Client: The target is a fimbrial protein from Enterobacteriaceae: MKKSILASVIALGMVSGLAQAAGNEVQFVGSVVATTCDLEASGTGSDAGLVKNIIELGQTKINTPGKEVTFAFKPVNNAQNQQNQQNCEQLAGSNSKVVLTWNSNAFDGQNGLGAISGAASDAFVTVQALNADTNNNVVMLTSGDSQEFAAAKLASDGLQYKAQLVGKTQPGDFQTASKFTVHYK

My starting antibody Fv is: VH: QVQLVQSGAEVKKPGASVKLSCKASGYGLDKAMAHWVRQAPGQSLEWLGWIRPGSDRAQYSQKFQDRVTITRDTSARTSYMELSSLRSGDTAVYFCARGKLVPGSNYFEYWGKGTLVTVSS VL: DIQMTQSPDSLAVSLGERATINCKSSQSLFFGYNGADFLAWYQQKPGQPPKVLIYWASNRASGVPDRFSASGSGTDFTLTISSLQAADVAVYYCHQGLSSLATFGQGTKVEIK

Structure prediction before any mutation:
Amino acid sequence: MKKSILASVIALGMVSGLAQAAGNEVQFVGSVVATTCDLEASGTGSDAGLVKNIIELGQTKINTPGKEVTFAFKPVNNAQNQQNQQNCEQLAGSNSKVVLTWNSNAFDGQNGLGAISGAASDAFVTVQALNADTNNNVVMLTSGDSQEFAAAKLASDGLQYKAQLVGKTQPGDFQTASKFTVHYK
Amino acid sequence: QVQLVQSGAEVKKPGASVKLSCKASGYGLDKAMAHWVRQAPGQSLEWLGWIRPGSDRAQYSQKFQDRVTITRDTSARTSYMELSSLRSGDTAVYFCARGKLVPGSNYFEYWGKGTLVTVSS
Amino acid sequence: DIQMTQSPDSLAVSLGERATINCKSSQSLFFGYNGADFLAWYQQKPGQPPKVLIYWASNRASGVPDRFSASGSGTDFTLTISSLQAADVAVYYCHQGLSSLATFGQGTKVEIK
Repeated sequence: MKKSILASVIALGMVSGLAQAAGNEVQFVGSVVATTCDLEASGTGSDAGLVKNIIELGQTKINTPGKEVTFAFKPVNNAQNQQNQQNCEQLAGSNSKVVLTWNSNAFDGQNGLGAISGAASDAFVTVQALNADTNNNVVMLTSGDSQEFAAAKLASDGLQYKAQLVGKTQPGDFQTASKFTVHYK
Repeated sequence: QVQLVQSGAEVKKPGASVKLSCKASGYGLDKAMAHWVRQAPGQSLEWLGWIRPGSDRAQYSQKFQDRVTITRDTSARTSYMELSSLRSGDTAVYFCARGKLVPGSNYFEYWGKGTLVTVSS
Repeated sequence: DIQMTQSPDSLAVSLGERATINCKSSQSLFFGYNGADFLAWYQQKPGQPPKVLIYWASNRASGVPDRFSASGSGTDFTLTISSLQAADVAVYYCHQGLSSLATFGQGTKVEIK
């Protein structure tokens, strides 16, 4: 089983790798896996399937947490990529782990994902995993935060999360975003 | 060791600009929002603005918004504060400050030692 | 802007006696998501940066002696030094972190009587 070398190297590179740099060395790290599974995020309930990778949080008032919105990462399923469904089913039947890593310039280190645009400049979004094996039910604060899941979840409820818009002192529109990357090990 | 290391003292004439630096050292401190706060001799603390750790998104005190610019160099783990159109009332110690990386940490756990800026004819 | 007003402006207290500093904000500092009042207290000695003593109105920061305590909610907050020591001679500031536009009180100078 392959380790999440990129996640380990990134963490060590931020702390130990930078402090331990050996002269004229460039390291090239990566992984080779038996198969991969492409994932997409979608909301639940009435918002499910409207636009993939967009989570609608609704409205909230000043100084008020909004409704919690659940969403899940599930295998991409379209006619042009039927091999992806088979790959995801193969991974779900294995002892593999799925590591989802989040990166965004909007992480503020203190609340979660701050505004990228909109007048609600001090509002924020909290995001946390609901069915992870690691860092479950922990609001992400910094870019590079990750959660690990059993691959079996790809064949069931998906990789589940909740998000919540929290209003602070400034009213107005709010938009934020994060990239995600997927590793299998 | 977690610390904020600020640039050295500056002497400027009225009308000039000054650009101060603050380097974050220690695990994760560079991932917190960078704040700038000044204190004129014998006066209270005066907040100037903040910048997000990973972007150019910043917000400034209304009093200073026309003259202050806060920037960052993420690879250098450094925040910069530039104050333009200096006047004698800008003579102060300028601090950088950051919170802890914990939920709801809207208070300043870490402070630089401050940089004295003197504005005189 | 949320205005922060401290009282008194200065305070002279005998060694070993209680010192009490009040802070009032122009609006409530309570943030329902965190369930806390976003009020902090700082100590500043001459030639030094401020040092946080109290966060969330009543929580003592790491390494702060037990003689420092704080209370209050909404708009009215109090910092107490239960037995003043020579090392406690400083200016004390309250600070609101509710608004992204942070503001400080004017400061209270504590001296030995």

Where do they meet?

Consultant: The heavy chain (HC) mainly covers target loops around N105 to A115 and L141 to T142. The light chain (LC) reaches N63, K168 and strand residues including F124 and V166. Numbering is sequential along each chain. All structures and binding outcomes here are computed, not measured.

Client: So if I introduce L to K at HC position 101, does binding go down?

Consultant: Yes, it is predicted to drop. HC L101 rests against target G109 and T142, and the lysine candidate has no reliable pose. A charge probably suits that contact poorly.

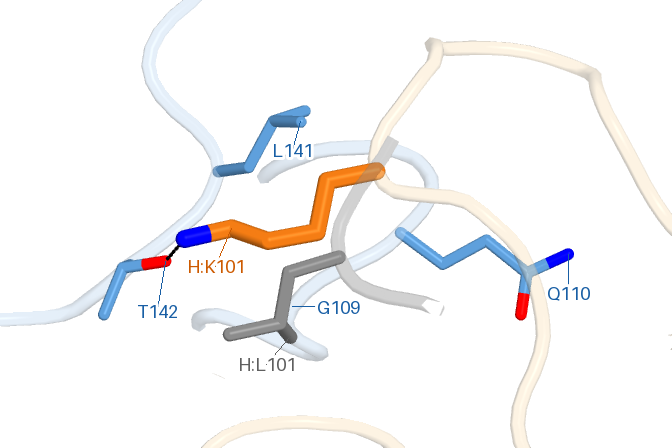
HC L to K at position 101 near target G109 and T142, with the old side chain gray, the new orange and the target blue. Here and below, any dashes link polar atoms that lie close in one sampled model; the text goes by what most predictions agree on, which may be fewer bonds.

Client: Is L to F at LC position 98 a gain or a loss?

Consultant: Seemingly neither; the prediction is a wash. Both residues hydrogen-bond to target K168 through their backbone. Phenylalanine also touches target N63 and T169, to no evident benefit, so leucine stays.

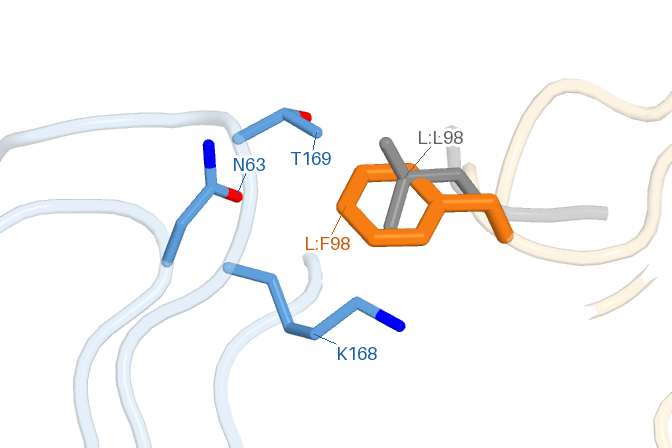
LC L to F at position 98, with target N63, K168 and T169.

Client: Do G to R at HC position 99 and V to I at HC position 102 compromise recognition?

Consultant: Yes, severely, in the prediction. The glycine has no stable target contact, and the valine only grazes target G109, Q110 and L141. No convincing pose emerges. Arginine may crowd the loop, but the mutations cannot be separated.

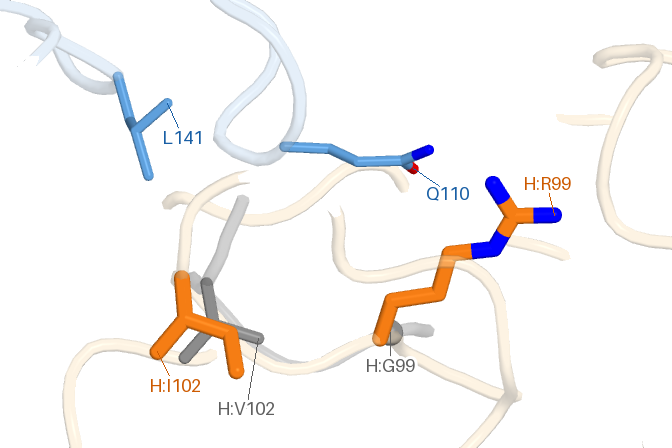
HC G to R at position 99 and V to I at 102, with target Q110 and L141.

Client: If I introduce A to V at HC position 32 and S to E at HC position 55, does binding go down?

Consultant: No, predicted binding holds steady. Alanine brushes target D108, whereas valine settles against G109. Glutamate, like serine, hardly reaches target N105. Neither mutation is kept.

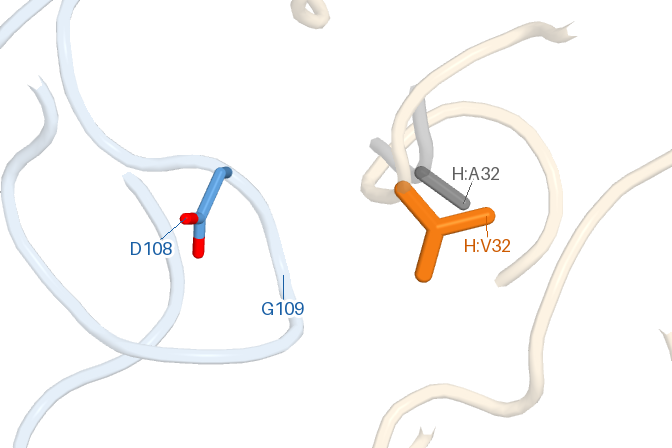
HC A to V at position 32, with target D108 and G109.

Client: How do you view M to K at HC position 33 with V to Q at HC position 102?

Consultant: Seemingly a large predicted loss. The methionine lies against target D108 and the valine skims L141, but this candidate finds no dependable pose. Both mutations replace hydrophobic side chains with polar ones, and either could be responsible.

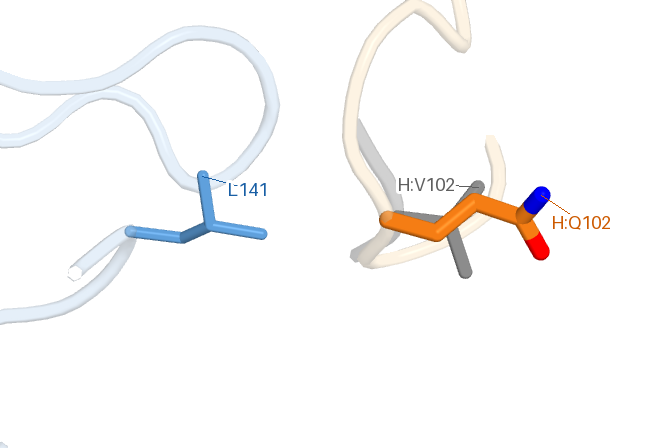
HC V to Q at position 102, with target L141.

Client: Do L to F at HC position 101 and F to Y at LC position 38 compromise recognition?

Consultant: Yes, predicted recognition suffers. LC F38 has no lasting target contact, while HC L101 sits on target G109 and T142. The new pose is uncertain. A rigid ring may fit worse than leucine, though the tyrosine could contribute.

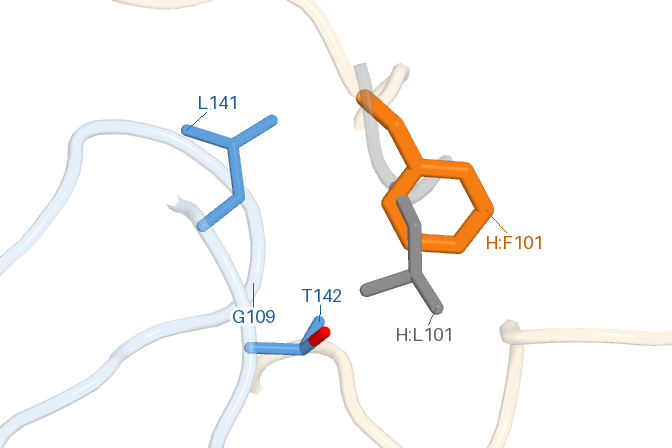
HC L to F at position 101, with target G109, L141 and T142.

Client: If I introduce L to P at HC position 101 and S to N at HC position 105, does binding go down?

Consultant: Yes, the prediction falls sharply. The serine only brushes target Q110, whereas the leucine contacts G109 and T142. No trustworthy pose remains. Proline might distort CDR-H3, although its effect is not isolated.

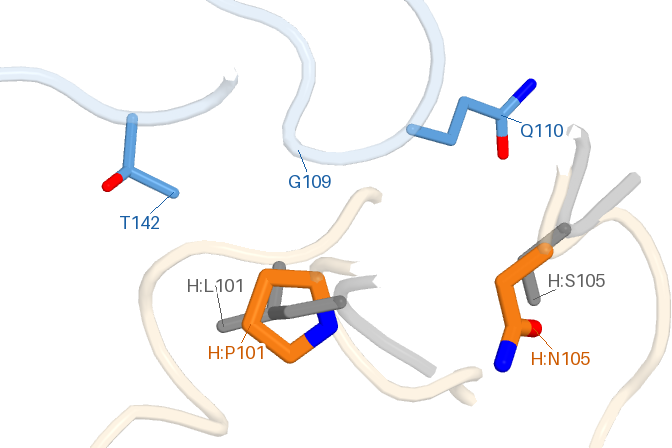
HC L to P at position 101 and S to N at 105, with target G109, Q110 and T142.

Client: Is R to K at HC position 52 with S to D at LC position 99 a gain or a loss?

Consultant: Apparently a heavy loss, as modelled. The arginine lies on target A106 and G114 and hydrogen-bonds to the A115 backbone; the serine grazes target T169. Without a credible new pose, I cannot tell whether the lysine or the added negative charge matters more.

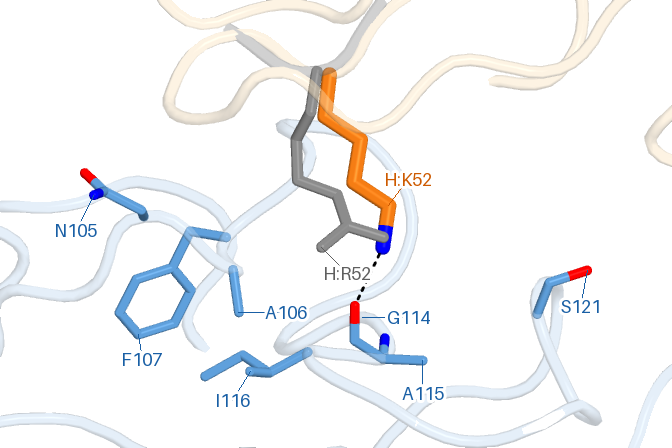
HC R to K at position 52, with target A106, G114 and A115.

Client: Does P to H at HC position 103 compromise recognition?

Consultant: No, predicted recognition improves. Proline rests on target L141. Histidine keeps that contact, reaches N111 and F124, and hydrogen-bonds to the N111 backbone. A ring that both packs and bonds seems to suit this partly polar patch. LC Y33 also leaves target F124 and gains a hydrogen bond to T126. This candidate becomes the incumbent.

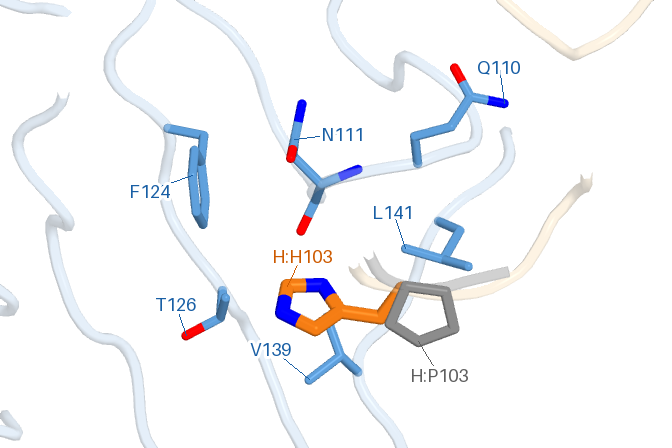
HC P to H at position 103, with target N111, F124 and L141.

Client: If I introduce R to S at HC position 57 and S to R at LC position 99, does binding go down?

Consultant: Yes, a steep drop is predicted. In the incumbent, HC R57 hydrogen-bonds to the backbone of target A115 and I116, and LC S99 contacts T169. The candidate has no reliable pose. Serine is probably too short for those bonds, but the new LC arginine could also interfere.

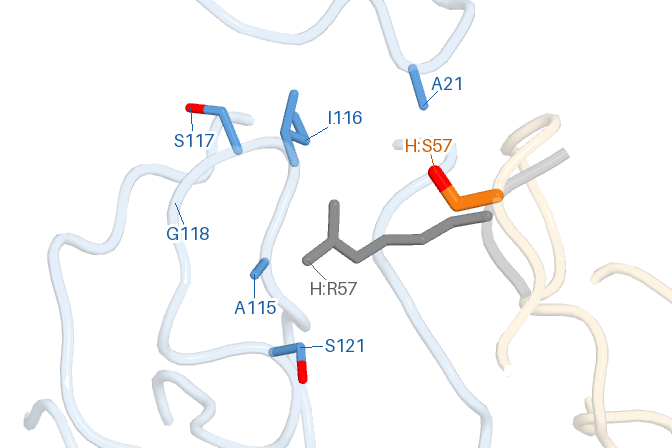
HC R to S at position 57, overlaid on the earlier pose, with target A115 and I116.

Client: Are G to Y at HC position 54 and G to L at HC position 104 a gain or a loss?

Consultant: Seemingly a predicted gain. Glycine 54 scarcely meets target N105, whereas tyrosine spreads across N105, F107 and S143, plausibly filling unused space. Leucine retains glycine 104's backbone hydrogen bond with target Q110. HC H103 gains a bond to Q110, while HC R57 loses target A115. The pair shares the credit and enters the incumbent.

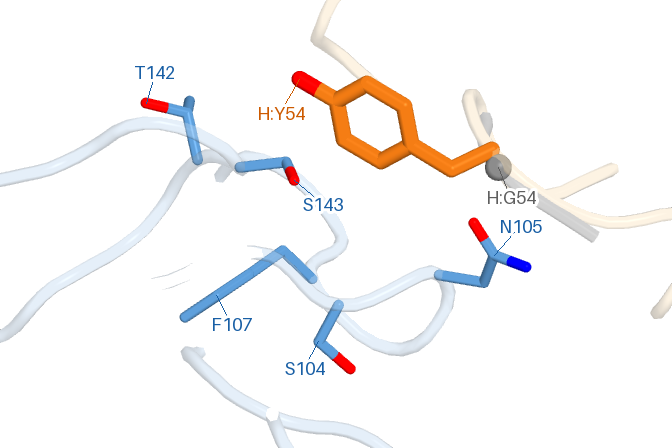
HC G to Y at position 54, with target N105, F107 and S143.

Client: Does P to Q at HC position 53 compromise recognition?

Consultant: Yes, the model has it weakening. Proline sits against target D108; glutamine makes no steady contact. HC Y54 also loses target F107 and S143, so the rigid proline may position its neighbour. It stays.

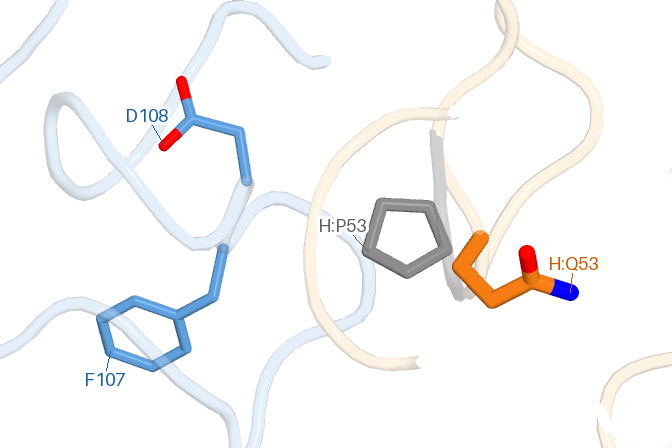
HC P to Q at position 53, with target F107 and D108.

Client: If I introduce R to L at HC position 52, does binding go down?

Consultant: No, it is expected to hold steady. Arginine's contact with target G114 and bond to A115 give way to leucine packing against D108. That bond therefore looks replaceable here, though the incumbent keeps arginine.

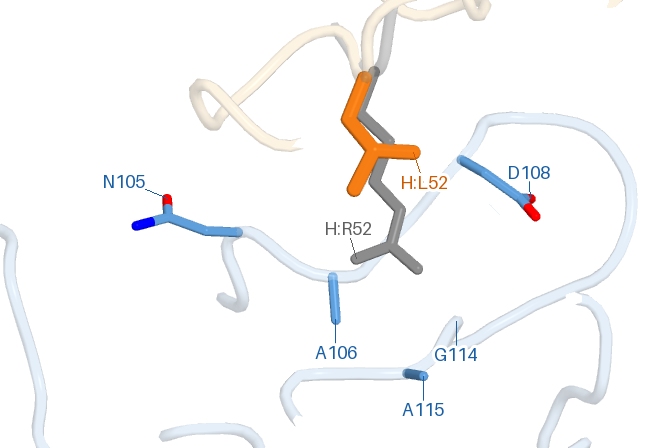
HC R to L at position 52, with target D108, G114 and A115.

Client: What about A to V at HC position 32 with G to P at HC position 99, gain or loss?

Consultant: Seemingly a gain, by the prediction. Alanine and glycine only skim target D108 and Q110; valine packs against G109 and proline against Q110. HC Y54 adds target T142 and HC R57 regains A115, though HC M33 and H103 lose bonds to D108 and Q110. The valine brought no gain in its earlier pairing, hinting that proline matters, perhaps by stiffening CDR-H3, but neither is tested alone. Both join the incumbent.

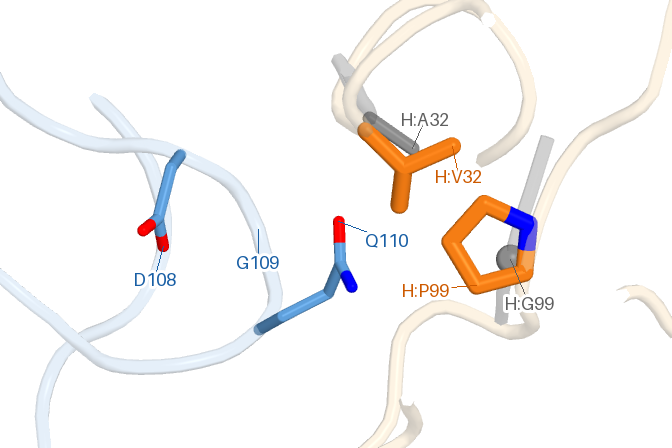
HC A to V at position 32 and G to P at 99, with target D108, G109 and Q110.

Client: Does D to T at HC position 30 compromise recognition?

Consultant: Yes, predicted recognition falls greatly. Neither residue holds a target contact, yet HC K31, V32 and M33 lose target T142, G109 and D108, while the LC gains contacts at N63 and T126. Aspartate may support the shape of CDR-H1; its own contacts offer no explanation.

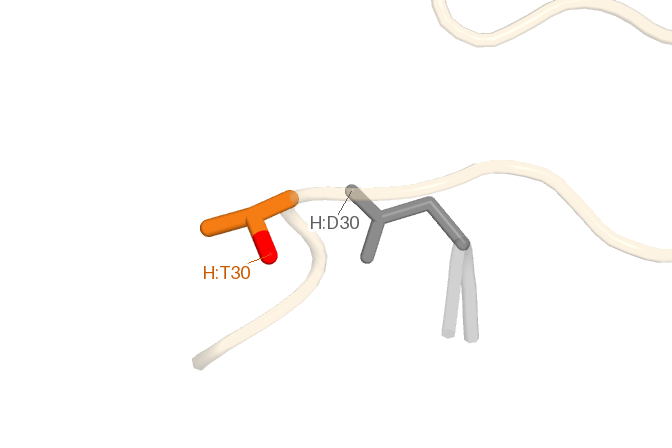
HC D to T at position 30, the old binder overlaid on the new pose, with no target residue near enough to draw.

Client: If I introduce M to K at HC position 33 and K to L at HC position 100, does binding go down?

Consultant: No, the prediction is about level. Lysine 33 lies against target D108 as methionine does, and either residue at 100 just brushes G109 and Q110. Lysine 33 is thus tolerable here, casting suspicion on the earlier HC Q102, although the background differs. The incumbent stands.

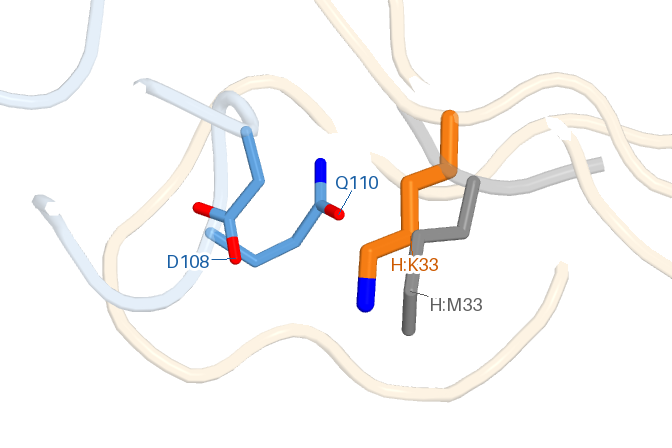
HC M to K at position 33, with target D108 and Q110.

Client: Which design is best overall?

Consultant: The one carrying HC V32, Y54, P99, H103 and L104, with the LC unchanged. It has a confident modelled interface and is predicted to bind far better than the start: VH: QVQLVQSGAEVKKPGASVKLSCKASGYGLDKVMAHWVRQAPGQSLEWLGWIRPYSDRAQYSQKFQDRVTITRDTSARTSYMELSSLRSGDTAVYFCARPKLVHLSNYFEYWGKGTLVTVSS VL: DIQMTQSPDSLAVSLGERATINCKSSQSLFFGYNGADFLAWYQQKPGQPPKVLIYWASNRASGVPDRFSASGSGTDFTLTISSLQAADVAVYYCHQGLSSLATFGQGTKVEIK

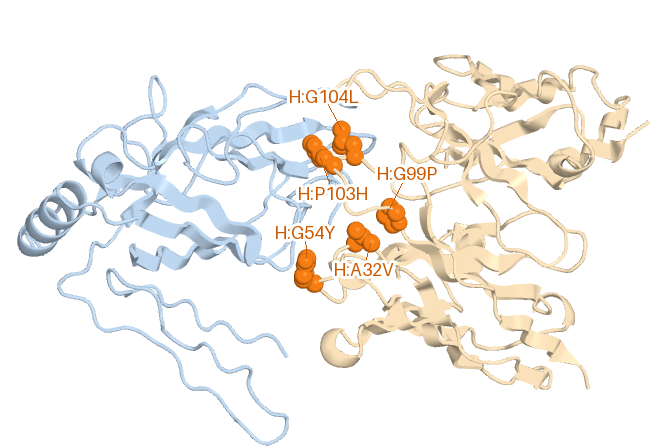
The final complex, target pale blue and binder pale orange, with side chains that differ from the start as orange spheres.

Client: What does this target want from a binder?

Consultant: The predictions favor close packing and backbone hydrogen bonds along its N105 to A115 loop. That means histidine at HC 103 by target N111 and L141, leucine at HC 101 on G109 and T142, and proline at HC 53 on D108. As pairs, they favor aromatic HC Y54 over target N105 and F107 with HC L104, and compact HC V32 and P99 against G109 and Q110. Throughout, LC aromatics F31 and Y33 cover the region around target V166, and the LC L98 backbone holds K168.

They disfavor lysine at HC 101, glutamine at HC 53 and threonine for HC D30, despite its lack of contact. Changing HC V102 or R57, or putting a charge at LC 99, also looks risky, though that evidence comes only from paired mutations.